User: This site on FolA from Thermodesulfobacteriota is largely loops, mixing charged and polar groups with a few hydrophobic ones. How can a 78-residue minibinder repay the cost of stripping water from such a surface?

The target: MKRKIKVILVMAMTLDGKIARHSLEEVDWTGSADKKVFVDITKKAGVIIMGSKTFDTIGKVLPRRRNIVMTSNTSRVSNDENLVFSNRTPEEILNELENEGFDSAALIGGSTINGLFAGKKLIDEIYVTVVPKIFGEGLSLFSGALDMELELMDIQKIDSQAILMRYKVN

The starting binder: MPEKKEVIVKNSKGRPRKYVFERQPDGKFLTVSFERNGDDWKQLLQVISMTADEIKKSAKARGEDIAEIVAALEELEQ

Modelled complex:
Amino acid sequence: MKRKIKVILVMAMTLDGKIARHSLEEVDWTGSADKKVFVDITKKAGVIIMGSKTFDTIGKVLPRRRNIVMTSNTSRVSNDENLVFSNRTPEEILNELENEGFDSAALIGGSTINGLFAGKKLIDEIYVTVVPKIFGEGLSLFSGALDMELELMDIQKIDSQAILMRYKVN
Amino acid sequence: MPEKKEVIVKNSKGRPRKYVFERQPDGKFLTVSFERNGDDWKQLLQVISMTADEIKKSAKARGEDIAEIVAALEELEQ
């Protein structure tokens, strides 16, 4: 049975496929055009899903969107209605969101959470910005062994130095 | 009476963040963070229950020097 809610992965990466040099890195190496793409997609979805390391890196609730932070640690509690710490499975999270009337959810990383959703075949679209950097080593867009087939939908140069690629997951 | 500790730290780019920690009866912490906004501080986030380990991991993830955070949390635990 196919789920109605779409999962849209929204990430930036280096030319060599890295989203960070290591788990403690701030995301300050992307441009303003990439940030606009991120904001536009995530606000249209109204909800973002991320891992706890990604949330800790961001360090704030992104406004006007529900922020769902996946963590096995149930001791974290927030009094902000737009911030939820959840130990539920990806499927349970998506079922709840669908029942609440969301048409899409933005998956914003990191590598482990992206891999979890991909391994369960829960990702429908991928928006990735490729920036003109090479890290050589670091965290990949996905963790784990995956065999996914993609259909290229669009390529855009989004400023003088970056390329936005959009894929549909088959 | 719960005691509060205020700490200002900087990340690797020199951007400051202020924390206010308040120990809770269960040994966890109410944590409030702020970013610099001109001459004042703007509240970014309030989490009503965090362990010391979660606070330290969160600050490390932002590239912040945690030495003063560790010291403040240890004082609150005494």

Reply: Generally, by giving polar groups new partners while fitting closely around the hydrophobic ones. All structures and binding changes here are computed predictions, not measurements.

User: Each mutant builds on the best so far, the working design. Relative to the start, would S49G, in strand 4, be expected to raise or lower binding?

Reply: Raise it greatly, most likely, so the swap is kept. The start has no reliable placement on FolA, whereas the mutant docks with its G49 backbone hydrogen-bonded to target N73. Glycine's small size or backbone freedom may let the strand approach.

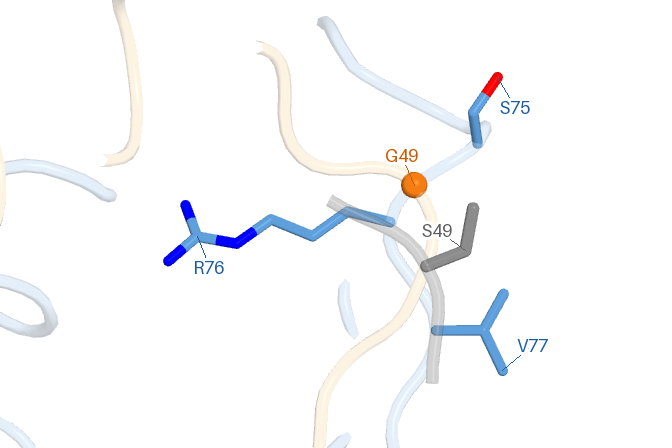
S49G beside target S75, R76 and V77, with the old side chain gray, the new residue orange and target residues blue. Only one of the repeated predictions is pictured each time, with dashes for its possible hydrogen bonds; the description keeps to bonds found in a majority of the models.

User: Would K28V in strand 3, with E54D in the helix, disrupt binding?

Reply: Yes, predicted binding falls, and both are dropped. Binder K28 hydrogen-bonds to and rests against target S75, while valine makes no lasting contact. D54 retains the hydrogen bond to target N73. Binder G49 switches its bond from target N73 to S75, and Q46 loses its backbone pairing with target N79. Losing lysine's polar reach may matter, but neither swap is isolated.

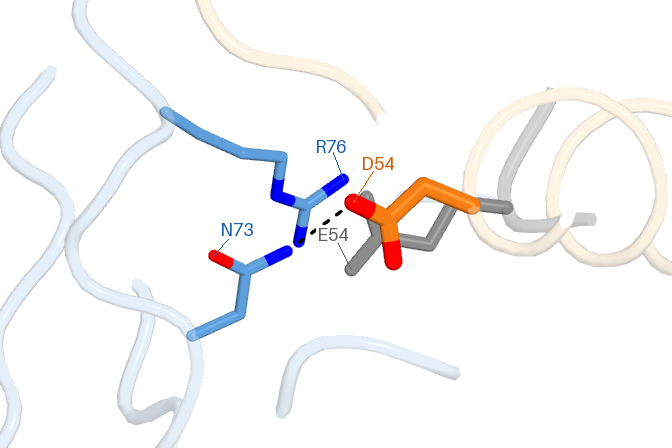
E54D with target N73 and R76.

User: Tell me what Q46R in strand 4 and K60R in the helix do to affinity.

Reply: They leave predicted affinity about the same, so the working design stands. R46 keeps glutamine's backbone bond to target S78 and its packing against N79, though not the backbone pairing with N79. Binder position 60 only grazes target L24 either way, so both arginines seem to add little.

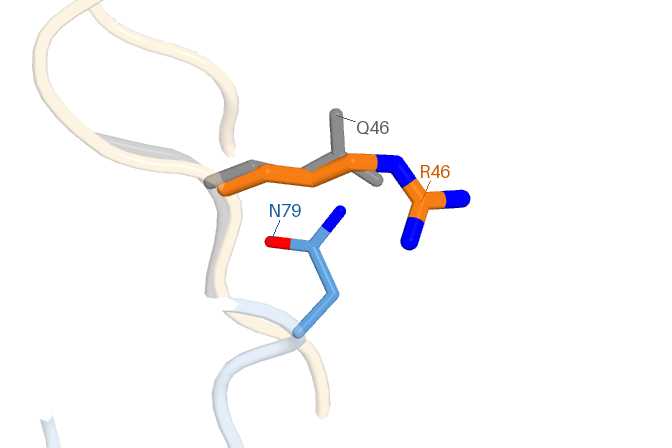
Q46R with target N79.

User: Should I48K in strand 4, plus S58G in the helix, raise or lower binding?

Reply: Raise it, the model predicts, and both carry forward. K48 gives up isoleucine's packing against target V77 but preserves their backbone hydrogen bond. Binder S58 hydrogen-bonds and packs with target D56, which glycine merely brushes. Binder A61 shifts from target D56 to T57, K28 gains a bond to target N73, and R17 loses one to target G59. Since both swapped residues shed contacts, the benefit may come from the binder resettling.

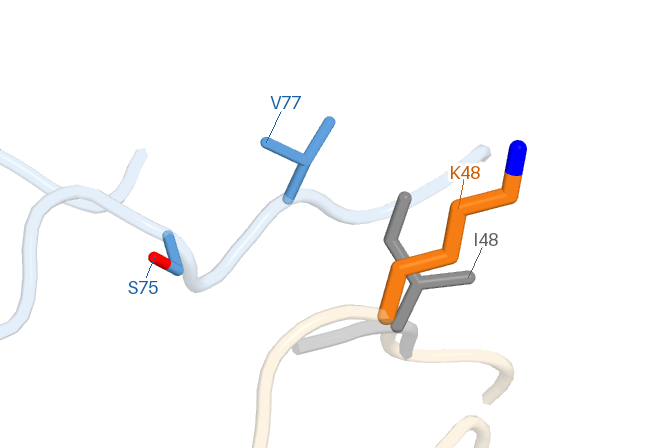
I48K with target S75 and V77.

User: Would the helix swaps K57H and A61G disrupt binding?

Reply: No, they enhance modelled binding and join the working design. K57 has no stable partner, whereas histidine's ring lies against target L24 and K53. G61 trades alanine's packing on target T57 for a backbone bond with E26. Binder E54 gains a salt bridge to target R76 and R17 recovers its bond to target G59, although strand 4 loses contacts with target R76 and N79. The helix may fit more closely, through either swap or both.

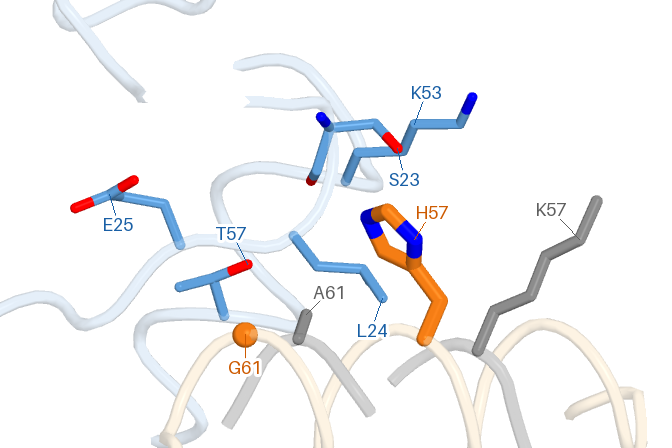
K57H and A61G with target L24, E25, K53 and T57.

User: What do E54V and R62A, also in the helix, do to affinity?

Reply: They lower predicted affinity sharply and are discarded. Binder E54 hydrogen-bonds to target N73 and pairs with R76's charge. Binder R62 bonds to the target's D56 backbone and lies across T57 and G59. Valine and alanine cannot supply those polar interactions, which may be why the mutant has no dependable docking.

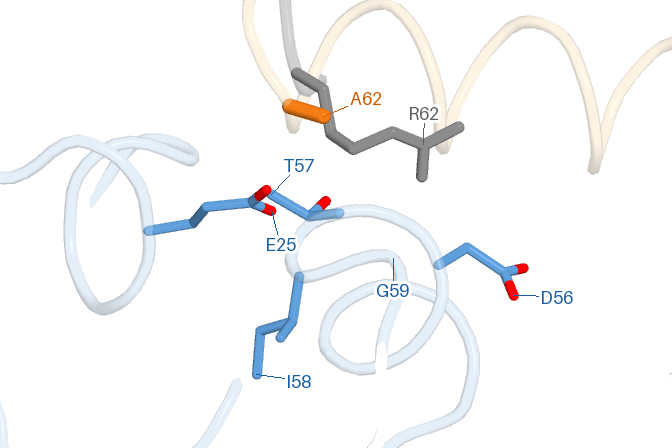
R62A with target D56, T57, I58 and G59.

User: Would L44A, in strand 4, be expected to raise or lower binding?

Reply: Neither; predicted binding stays roughly level, and the swap is not adopted. Leucine only skims target G59 and K60, and alanine skims those plus V61. Binder V47 gains packing on target R76 as Q46 loses it on target N79. Leucine's bulk appears dispensable.

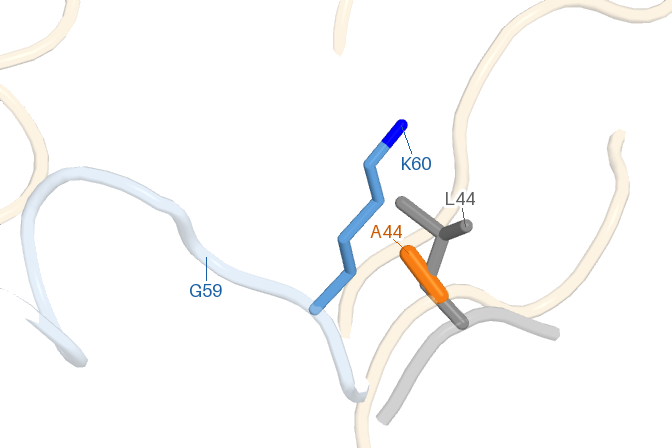
L44A with target G59 and K60.

User: Would S12K in a loop, with L44A and L45Y in strand 4, disrupt binding?

Reply: No, predicted binding improves, making this the working design. A44 now rests against target K60 and pairs backbones with V61. Y45 keeps leucine's contact with target F55, and its larger ring also reaches G59. K12 brushes target L24, where serine has no regular contact. Binder R17 gains packing on target G59 and V47 on target R76, while Q46 loses it on target N79. Because L44A alone is neutral, the gain seems to need at least one of the other swaps.

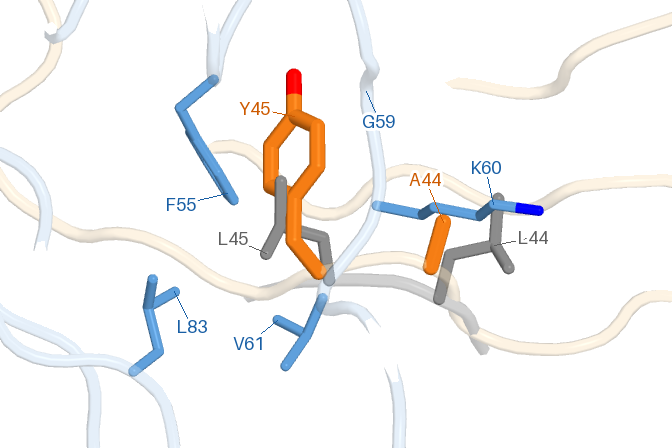
L44A and L45Y with target F55, G59, K60, V61 and L83.

User: Tell me what R17N, in strand 2, does to affinity.

Reply: It lowers computed affinity greatly, so arginine stays. R17 lies against target G59 and hydrogen-bonds to its backbone, while asparagine, probably too short, holds no contact. Binder K13 also loses its salt bridge to target D28, and A44 its hold on target K60 and V61. New contacts from binder Y45 and Q46 apparently cannot compensate.

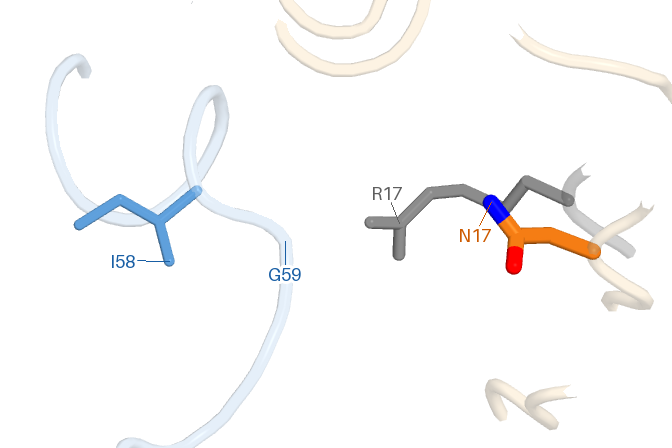
R17N with target I58 and G59.

User: Should N11D in strand 1, with S33Q and E35H in strand 3, raise or lower binding?

Reply: Lower it a great deal, by prediction, and none is kept. Neutral N11 grazes target E26, so aspartate puts two negative charges together. Q33 newly brushes target G59, and H35 sits more firmly against target K60 than glutamate does. Binder K12 and R15 gain salt bridges, but K13 loses its own, R17 its packing on target G59, and Q46 its bond to target S78. Repulsion is a plausible cause, though not isolated.

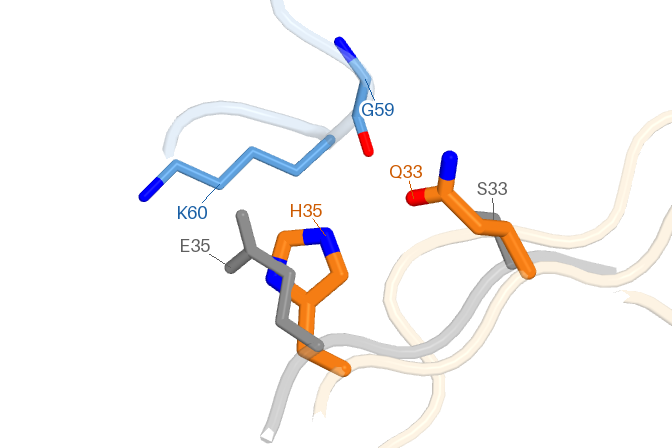
S33Q and E35H with target G59 and K60.

User: Would A44V and M50L in strand 4, with G61S in the helix, disrupt binding?

Reply: Yes, severely in the model, so the working design is unchanged. V44 retains alanine's contacts, and L50 packs against target R76 as methionine does. G61 by now only skims target L24, E25, E26 and T57, whereas serine adds packing and bonds to E26 and T57. However, binder R17 loses packing on target G59, and K28 its bond to target N73. The local contacts do not explain the drop; extra bulk may displace the binder.

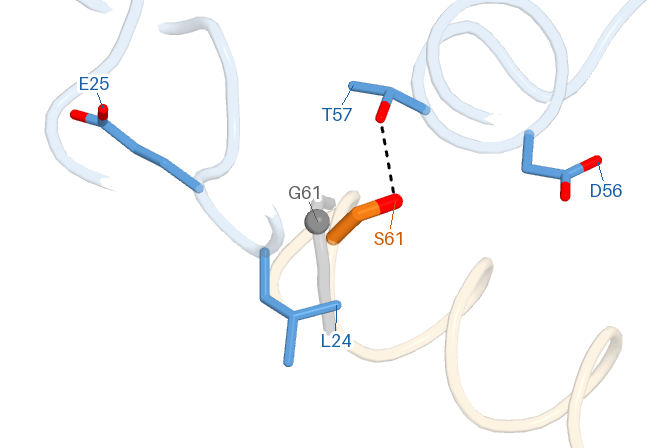
G61S with target L24, E25, D56 and T57.

User: What do M50D and G61H, at two of those positions, do to affinity?

Reply: They lower predicted affinity steeply and are set aside. D50 exchanges methionine's packing on target R76 for backbone bonds to N73 and S75. H61 engages target S23, L24, E26 and T57 far more than glycine does, and binder E35 gains a salt bridge to target K60. Yet binder K28 loses its grip on target N73 and S75. The added contacts may cost more valuable ones, though either swap could be responsible.

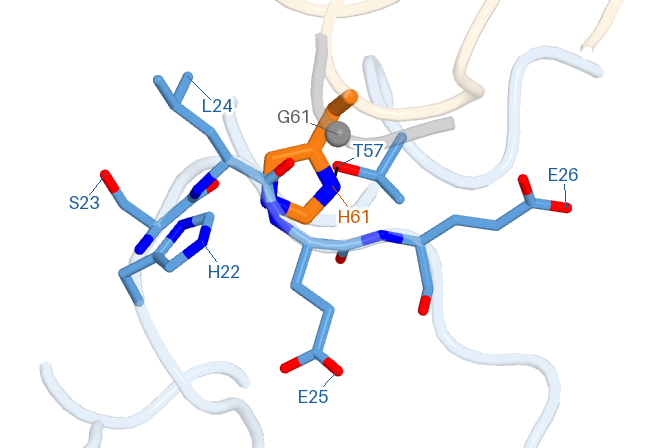
G61H with target S23, L24, E26 and T57.

User: Would R17F, in strand 2, be expected to raise or lower binding?

Reply: Lower it drastically, the prediction says, and it is rejected. No convincing complex emerges. Phenylalanine is large, but its side chain cannot donate arginine's hydrogen bond to the target's G59 backbone. Together with R17N, this suggests the position needs both reach and a donor.

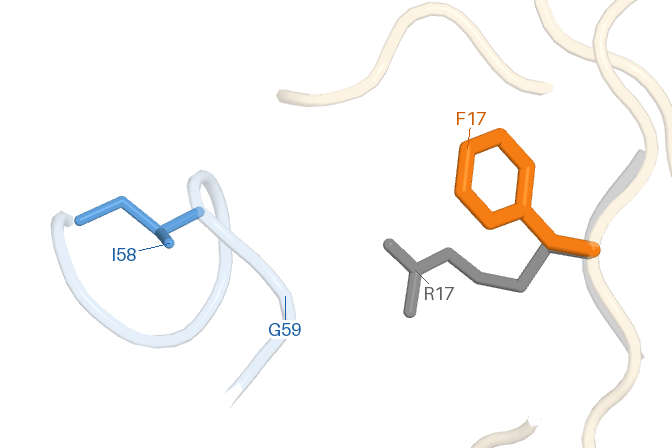
R17F overlaid on the working design's pose, with target I58 and G59.

User: Would the loop swaps K12E and K13M disrupt binding?

Reply: Yes, predicted binding weakens, so both lysines remain. E12 loses lysine's light touch on target L24, and M13 loses the salt bridge to target D28. Positive charge probably suits this acidic target loop better.

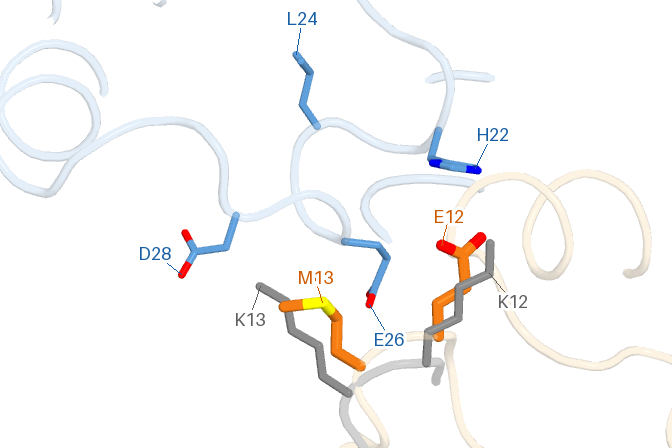
K12E and K13M with target H22, L24, E26 and D28.

User: Tell me what G49W in strand 4 and K60V in the helix do to affinity.

Reply: They lower expected affinity greatly and are not retained. The mutant cannot be placed reliably. In the working design, binder K60 only grazes target L24 and E25, while G49 bonds through its backbone to target N73. Crowding by tryptophan would fit the S49G result, although valine, a poorer helix former, may contribute.

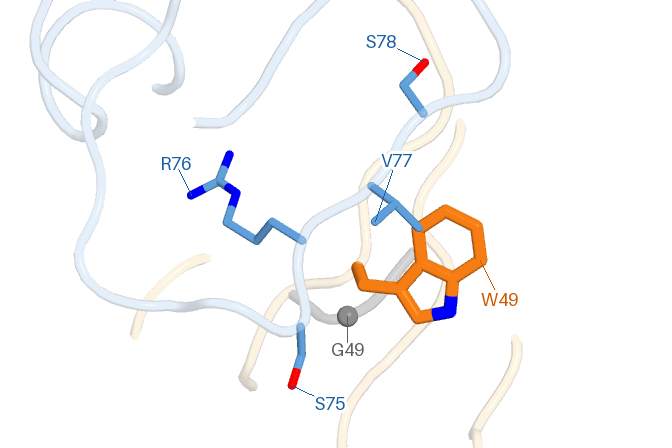
G49W overlaid on the working design's pose, with target S75, R76, V77 and S78.

User: Which design comes out best overall?

Reply: The one carrying S12K, L44A, L45Y, I48K, S49G, K57H, S58G and A61G. It has a confidently modelled interface and is predicted to bind far better than the start.

Its sequence: MPEKKEVIVKNKKGRPRKYVFERQPDGKFLTVSFERNGDDWKQAYQVKGMTADEIKHGAKGRGEDIAEIVAALEELEQ

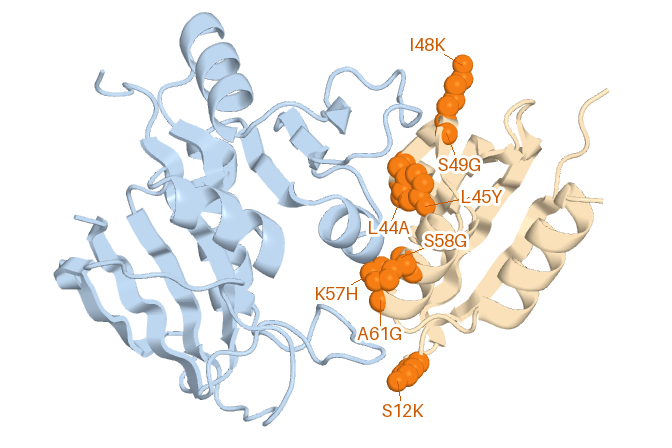
The final complex, with the target pale blue, the binder pale orange and side chains changed from the start as orange spheres.

User: What does this target want from a binder?

Reply: The predictions favor a strand that offers backbone hydrogen bonds, from binder positions 44, 46, 48 and 49 to target V61, S78, V77 and N73 respectively, with glycine at 49. Packing accompanies them: binder Y45 against target F55, V47 against target R76 and F85, and M50 against target R76.

Around that strand they favor long, charged side chains. Binder R17, bonded to the target's G59 backbone, has the clearest support. Combined swaps also point to K13 for target D28, K28 for target N73 and S75, E54 for target N73 and R76, and R62 for the target's D56 backbone. The preferred helix sets H57 against target K53 and has glycines at 58 and 61.

They argue against shortening those charged side chains or making them hydrophobic and, less certainly, against bulk at binder 49 or 61 and acidic residues facing target E26 and D28.